A binder for this site must cover a chemically mixed surface, where strands, loops and a helix place hydrophobic side chains close to charges of both signs and to exposed backbone. The target is a GyrI-like small molecule binding domain-containing protein from Saccharopolyspora, and the binder is a 72-residue minibinder. All structures and changes in binding described here are computed, not measured.

Target sequence: MPHLLAETQLTTVPAYRLITLRDQDTEPAANTRGIIEQAQQTIAASTDDELYISCAQDLSPVTVTVHVWDSQPDTSQSLSSRLSLHCPSGQLVLGSPTGDAIGIELPHGPGTYSAVEYHRQLLAQLEATPSEPLPAPADRRPDTEHYLIHLWLDTPLPS

Starting binder: KSRRRYALLNMYVFLMELLDNNFPLSEEQKEKILELIEKIKNVDEEDAEELLKELKEFIEEFGLERPFPKLQ

Structure prediction before any mutation:
């Protein structure tokens, strides 16, 4: 039975419609544009070093929750493929490229992690029946997009 | 305090990725980006908030807010 080890949450306006997650010690990736374009198709995509979420808009805050598990959780409801993240320091940075960012200390420390992403678009707009009108932009609540990332350790780095 | 450190790290990564991914930058923009990268590397914690303001003003002033394609 997998156990939840940690939960971290950030609410921020996603600059360039992006949320990023990476270890603080990984180097900037050389193929960022291609991965961002892939995330526009699949919502989430990663290099080995940086995970991107492509949000639906960049004008209002989104909420991202990161759950760290001791082993692979149930991923049957995931909309993303399994992603990989190299975490050489065990200290992740969650944020947007030019906006807010926070740190996440991984309880099991450095290693290679697997990730899956779950997302909810604007909940009020998505939960309405197809025949109901969408709310006007001025009537939308802030923080209407929610993303959940599950992380778990695959391969620890030797101590 | 630590939020400013993480925001500066993300900004450093963003600026490096602009240089490394052949975004259309003028020579003036490239020179400014290199200058800002060096400022991030050398910033003391008491100056971090002001440097973040300078970085955000650069992004807005030179039109870098939208260097990546948006979802339709």
């Amino acid at each position: 039975m997998p156990h939840l080890l940690a939960e971290t949450q950030l609410t921020t306006v996603p600059a360039y419609r992006l949320i990023t997650l990476r270890d603080q010690d990984t180097e900037p990736a050389a193929n960022t544009r291609g991965i961002i374009e892939q995330a526009q198709q699949t919502i989430a995509a990663s290099t080995d070093d940086e995970l991107y979420i492509s949000c639906a808009q960049d004008l209002s805050p989104v909420t991202v929750t990161v759950h760290v598990w001791d082993s692979q959780p149930d991923t049957s409801q995931s909309l993303s493929s399994r992603l990989s993240l190299h975490c050489p320091s065990g200290q992740l940075v969650l944020g947007s490229p030019t906006g807010d960012a926070i740190g996440i200390e991984l309880p099991h420390g450095p290693g290679t992690y697997s990730a899956v992403e779950y997302h909810r678009q604007l909940l009020a707009q998505l939960e309405a029946t197809p025949s109901e009108p969408l709310p006007a932009p001025a009537d939308r609540r802030p923080d209407t997009e929610h993303y959940l990332i599950h992380l778990w350790l695959d391969t620890p780095l030797p101590s | 305090k630590s939020r400013r450190r993480y925001a500066l790290l993300n900004m450093y990564v963003f600026l490096m990725e602009l240089l490394d991914n052949n975004f259309p930058l003028s020579e003036e923009q490239k020179e400014k980006i290199l200058e800002l990268i060096e400022k991030i590397k050398n910033v003391d914690e008491e100056d971090a908030e002001e440097l973040l303001k300078e970085l955000k003003e650069f992004i807005e002033e030179f039109g870098l807010e939208r260097p990546f394609p948006k979802l339709q």

The binder lays its first helix across the site, with its C-terminal loop alongside. Each step is compared with the baseline, the best design up to that point.

## Step 1: A7M/V13N

Binder Ala7 grazes target Gly99 and Ala101, while Val13 packs on target Arg22 and Pro28. The thing to know about A7M/V13N is that it greatly weakens the predicted interaction. No reliable pose emerges, so contacts cannot explain the loss, and the starting design stays.

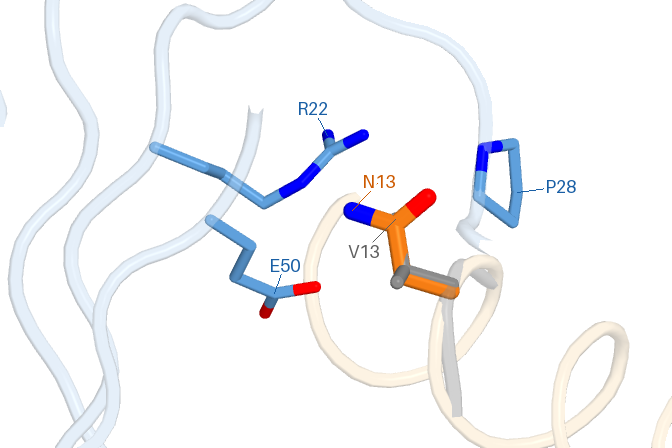
V13N, laid onto the earlier pose near target Arg22, Pro28 and Glu50, with the old side chain gray, the new one orange and target residues blue. Only one of the repeated predictions is pictured each time, with dashes for its possible hydrogen bonds; the text goes by what most predictions agree on, which may be fewer bonds.

## Step 2: E17M/K56R

Binder Glu17 packs on target Thr32 and hydrogen-bonds to Tyr52, but lies near the like-charged Glu50. Binder Lys56 brushes target Thr98. Under E17M/K56R, predicted binding is better, and this becomes the baseline. Met17 only skims target Thr32 and Ile36, while Arg56 hydrogen-bonds to the Thr98 backbone. Relief of charge repulsion, the new bond or both may be responsible.

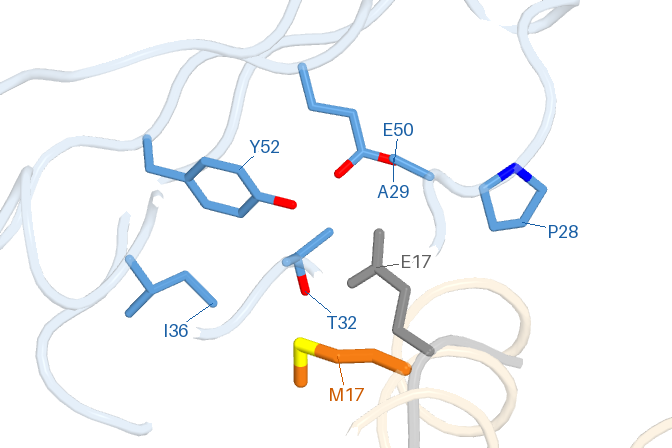
E17M, with target Thr32, Ile36, Glu50 and Tyr52.

## Step 3: Y6N/N10Y

Binder Tyr6 hydrogen-bonds to target Gln91 and covers Val93, Ala101, Ile102 and Gly103. Binder Asn10 bonds to the backbone of target Ser96. With Y6N/N10Y, predicted binding weakens sharply, and the pair is dropped. The pose is uncertain, but plausibly a hydrophobic patch loses its cover while position 10 becomes crowded.

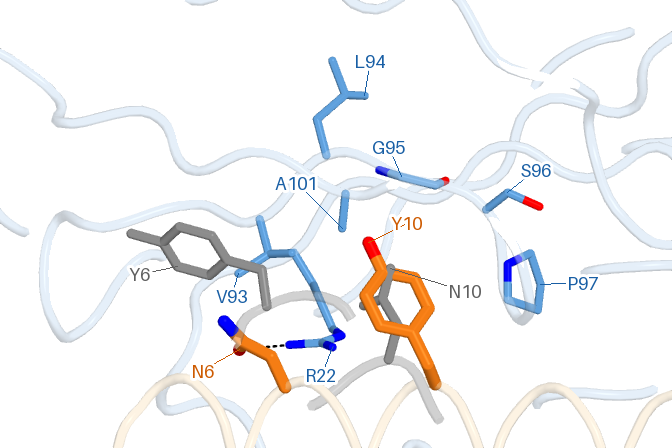
N10Y and Y6N, with target Val93, Gly95, Ser96 and Ala101.

## Step 4: N10L/R56N

Binder Asn10 and Arg56 hydrogen-bond to the target backbone at Ser96 and Thr98, respectively. N10L/R56N greatly weakens the predicted interaction and is discarded. No dependable pose is found. Leucine may fit poorly at position 10, or asparagine may be too short to reach from position 56.

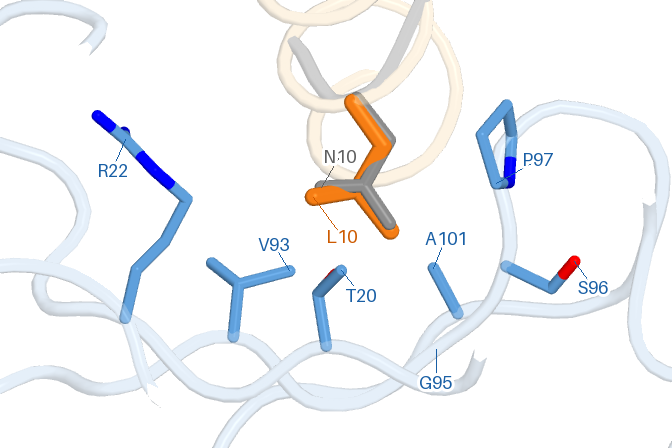
N10L, with target Val93, Gly95, Ser96 and Pro97.

## Step 5: A7N/V13E/R56H/P67F

Binder Ala7 lies by target Gly99 and Ala101, Val13 rests on Arg22 and Pro28, Arg56 bonds to Thr98, and Pro67 packs on Tyr16. Under these replacements, predicted binding is far worse, so the baseline stands. Without a credible pose, the cause cannot be traced.

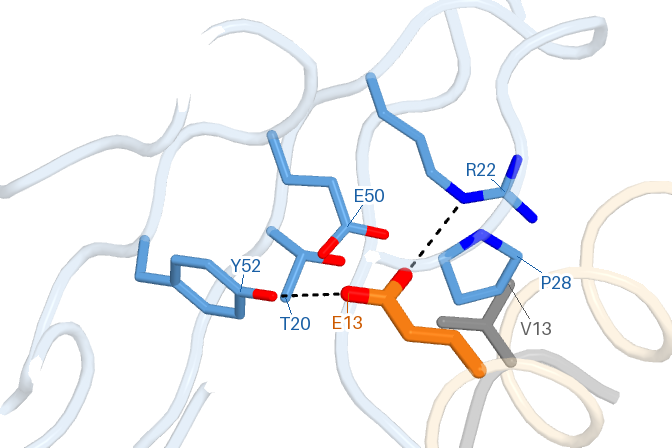
V13E, with target Arg22, Pro28, Glu50 and Tyr52.

## Step 6: D20K/Q72R

Binder Asp20 lightly touches target Ala30 and Asn31, and Gln72 grazes target Arg17. With D20K/Q72R, predicted binding improves, and both are carried forward. Lys20 hydrogen-bonds to the backbone of target Pro28, whereas Arg72 finds no lasting partner. Binder Met17 and Phe23 settle onto target Thr32 and Arg33, although Arg56 loses its bond. Lysine's long reach and positive charge may suit this loop, which carries target Glu27.

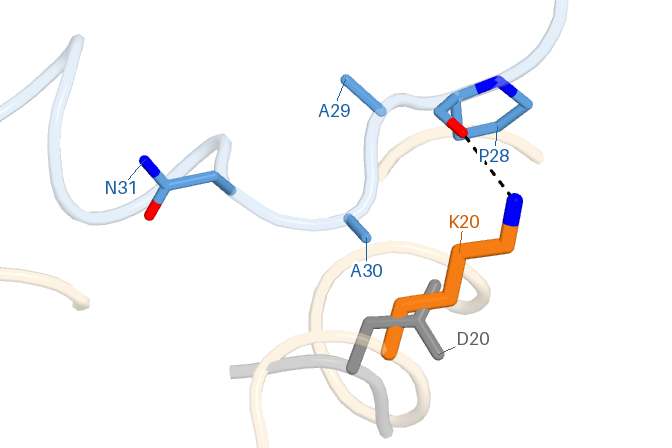
D20K, with target Pro28, Ala29, Ala30 and Asn31.

## Step 7: R5L/V13E/P67Q/F68D

Binder Arg5 brushes target Gln24, Val13 packs on Arg22 and Pro28, and Pro67 on Tyr16. Binder Phe68 lies against target Arg33, Ile36, Glu37 and Gln40. This set weakens the predicted interaction and is not kept. Glu13 forms a salt bridge with target Arg22 but also approaches Glu50, while Leu5, Gln67 and Asp68 make no stable contact. Repulsion and lost loop packing probably outweigh the bridge.

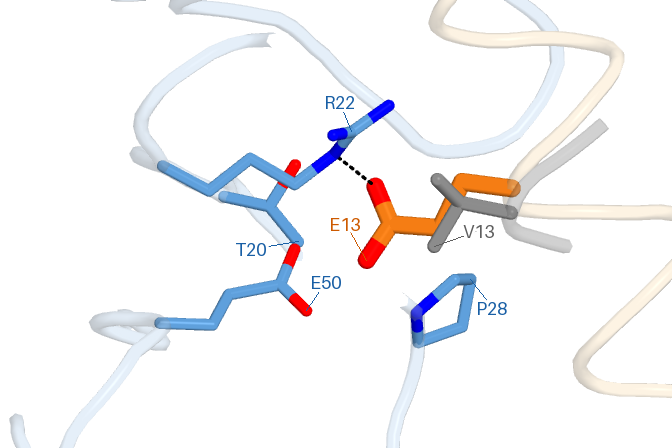
V13E, with target Thr20, Arg22, Pro28 and Glu50.

## Step 8: V13L/F68H

Binder Val13 again starts on target Arg22 and Pro28, and Phe68 on the surface around target Ile36. Under V13L/F68H, predicted binding is far worse, and the baseline is retained. Leu13 keeps valine's partners, but His68 merely grazes target Arg17. Loss of the phenylalanine's hydrophobic packing is the likelier cause, though it is not tested alone.

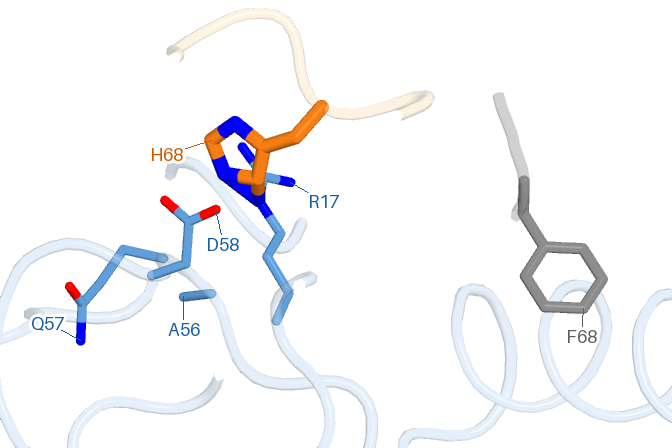
F68H, with the old binder laid onto the new pose near target Arg17, Gln57 and Asp58.

## Step 9: A7M/V13N

The pair from step 1 returns on the current baseline, where binder Ala7 skims target Gly99 and Ala101 and Val13 packs on Arg22 and Pro28. With A7M/V13N, predicted binding now improves, giving a new baseline.

Met7 packs on target Gly99 and Asp100. Asn13 keeps valine's packing and hydrogen-bonds to target Glu50. Binder Arg3 gains a salt bridge to target Asp100 and Leu9 a backbone bond to Arg22, while Tyr6 releases Gln91 and Leu9 leaves Gln24. A neutral amide can plausibly sit between opposite charges without repelling either. The reversal from step 1 shows that context matters: perhaps removing binder Glu17 has made target Glu50 easier to approach.

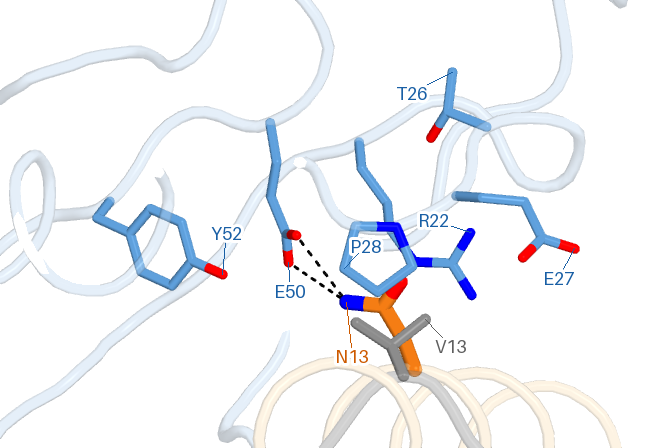
V13N, with target Arg22, Pro28, Glu50 and Tyr52.

## Step 10: M17S/K20F/I59Q/L71N

Binder Met17 packs on target Pro28 and Thr32, and Lys20 bonds to Glu27 and the Pro28 backbone. Binder Ile59 rests on target Thr98, while Leu71 touches Gln40 and bonds through its backbone to Arg17. Together the replacements greatly weaken the predicted interaction and are set aside. No trustworthy pose results, possibly because hydrophobic packing and a charge pair are removed at once.

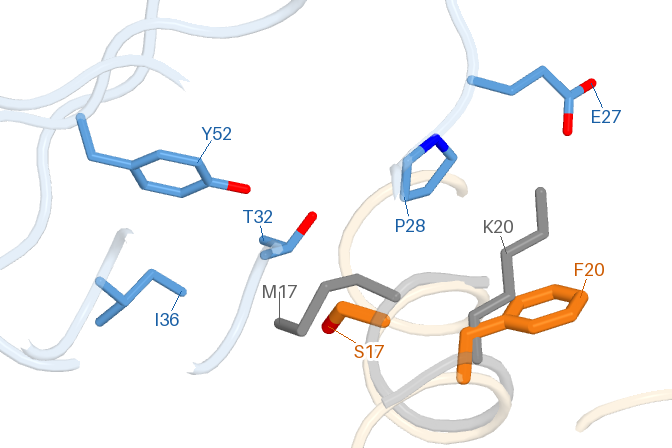
K20F and M17S, laid onto the earlier pose near target Glu27, Pro28 and Thr32.

## Step 11: M7Y/N13E/K20Y/L71W

Binder Met7 packs on target Gly99 and Asp100, Asn13 bonds to Glu50, Lys20 to Glu27 and Pro28, and Leu71 meets Arg17 and Gln40. Under these replacements, predicted binding is far worse, and none is kept. Glu13 again pairs with target Arg22 at the price of nearing Glu50. Tyr7 makes only glancing contact, Tyr20 and Trp71 pack on target Ala30 and Tyr16, and binder Arg3 loses its salt bridge. The new packing apparently cannot repay the lost polar interactions.

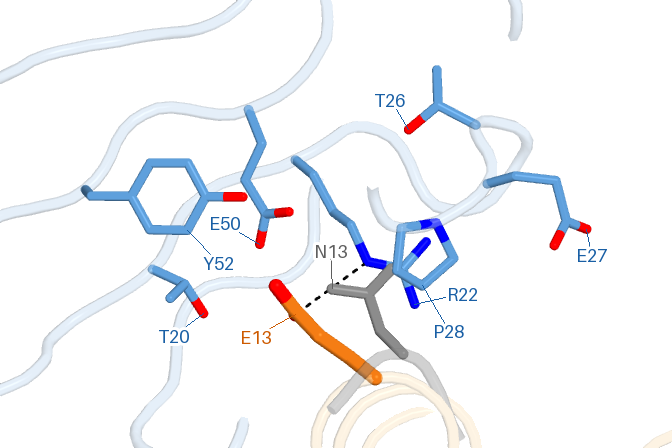
N13E, with target Arg22, Glu27, Pro28 and Glu50.

## Step 12: N10V/M16K/N22D/I59L

Binder Asn10 bonds to the backbone of target Ser96, Met16 packs on Pro28, Asn22 brushes Arg33, and Ile59 rests on Thr98. With this set, predicted binding improves, and it becomes the baseline.

Val10 packs on target Gly95 and Ser96, suggesting that a compact side chain fits where tyrosine and leucine may not. Lys16 keeps the Pro28 contact and takes over the salt bridge to target Glu27 from Lys20. Asp22 bonds through its backbone to target Arg33, and Leu59 stays on Thr98. The gain cannot be assigned to any one replacement.

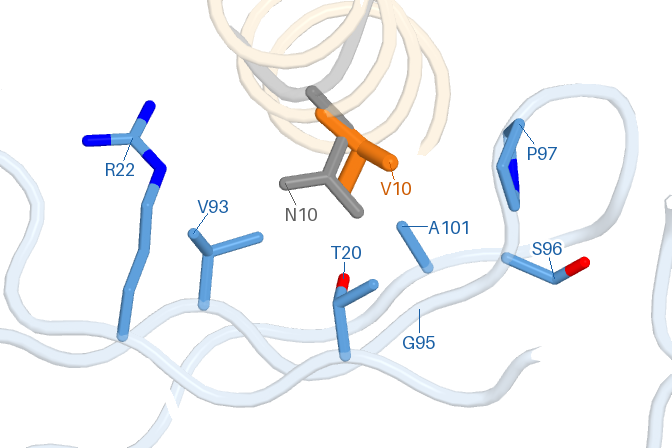
N10V, with target Val93, Gly95, Ser96 and Pro97.

## Step 13: Y6I/D22Y/F23E/R56Q

Binder Tyr6 covers target Val93 and Ala101 through Gly103, Asp22 and Phe23 engage Arg33, and Arg56 packs on Thr98 and bonds to its backbone. These replacements weaken the predicted interaction and are dropped. Ile6 no longer reaches target Gly103. Tyr22 packs on Arg33 without the backbone bond, Glu23 hardly meets Arg33, and Gln56 keeps only the hydrogen bond. Several small losses probably add up.

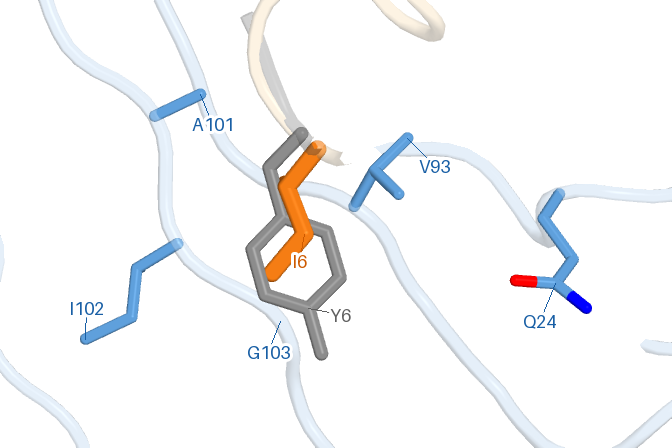
Y6I, with target Val93, Ala101, Ile102 and Gly103.

## Step 14: Y6F/R72K

Binder Tyr6 lies on the same patch, and Arg72 packs on target Leu59. Under Y6F/R72K, predicted binding is essentially unaffected, so the baseline remains. Phe6 preserves all of tyrosine's packing, while Lys72 has no regular partner. The ring at position 6 appears to matter more than its hydroxyl.

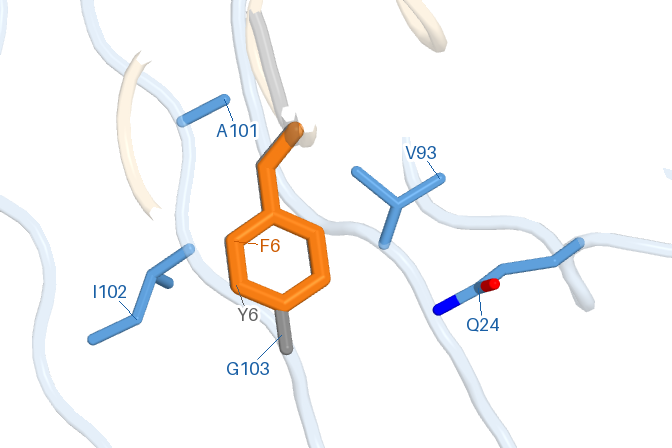
Y6F, with target Val93, Ala101, Ile102 and Gly103.

## Step 15: K53E/K70P

Neither binder Lys53 nor Lys70 holds a persistent target contact. With K53E/K70P, predicted binding holds steady, and the pair is not adopted. Glu53 stays clear of the target and Pro70 only brushes target Arg17, which may explain why even a charge reversal is tolerated.

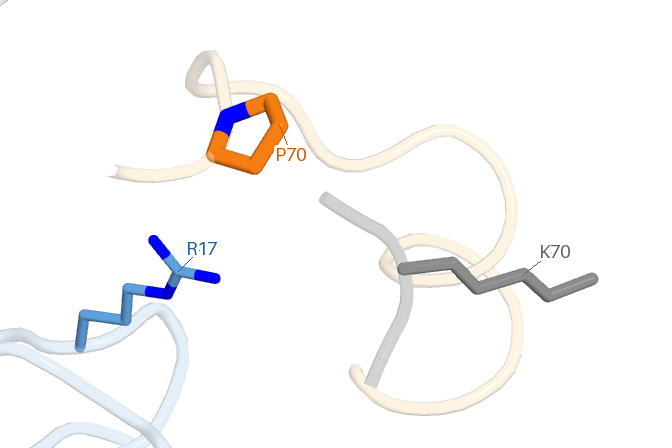
K70P, with the old binder laid onto the new pose near target Arg17.

## Step 16: Q29M/L64V

Binder Gln29, in the second helix, and Leu64, in the final loop, lack stable target contacts. Q29M/L64V leaves the predicted interaction about the same, and the baseline stays. Neither new side chain engages the target, so there is presumably little to gain or lose.

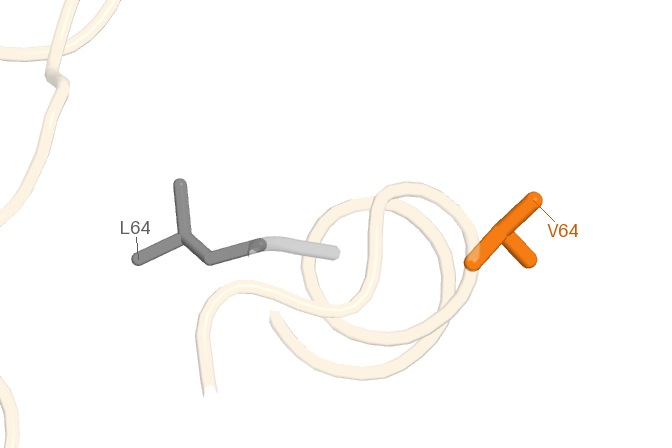
L64V, with the old binder laid onto the new pose and no target residue close enough to draw.

## Step 17: L64V/P69D

Binder Leu64 and Pro69 have no consistent target partners in this baseline. Under L64V/P69D, predicted binding is about unchanged, and neither is kept. Val64 and Asp69 are equally unengaged, suggesting that these loop positions contribute little.

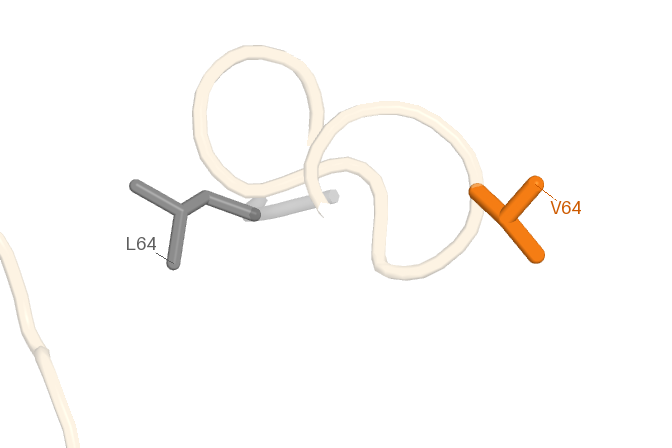
L64V, made here with P69D, with the old binder laid onto the new pose and no target residue near enough to show.

## The resulting design

The best design is that of step 12, carrying A7M/N10V/V13N/M16K/E17M/D20K/N22D/K56R/I59L/Q72R. It is predicted to bind far better than the start, with a confidently modelled interface.

Final binder: KSRRRYMLLVMYNFLKMLLKNDFPLSEEQKEKILELIEKIKNVDEEDAEELLKELREFLEEFGLERPFPKLR

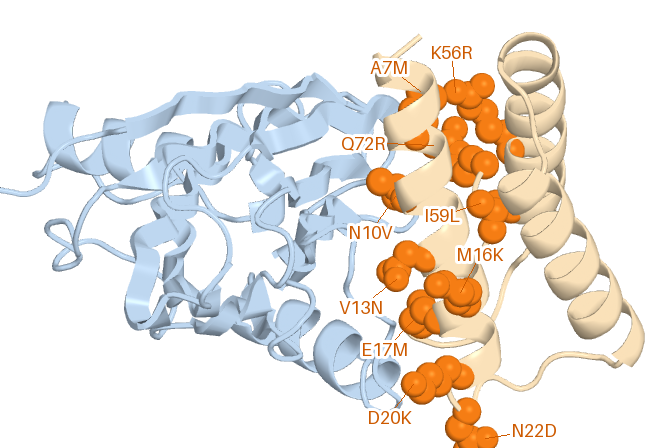
The whole final complex, with the target pale blue, the binder pale orange and side chains that differ from the start as orange spheres.

## What the target asks of a binder

The first helix carries most of the interface. The predictions favor an aromatic ring at binder position 6 over target Val93 and Ala101 through Gly103, compact valine at 10 against Gly95 and Ser96, and Arg3 and Met7 beside Asp100. Near target Arg22 and Glu50, they favor uncharged residues, with asparagine at 13 once methionine is at 17. Lysines at 16 and 20 suit the target's Glu27 and Pro28 loop.

Beyond that helix, the favored designs keep binder residues 21 to 23 against target Arg33, Arg56 and an aliphatic residue at 59 against Thr98, and Phe68 on the hydrophobic surface around Ile36.

The predictions argue against glutamate at 13, large side chains at 10, aromatics at 20, and loss of the rings at 6 and 68. These preferences are inferred from combined replacements and may shift with the surrounding sequence.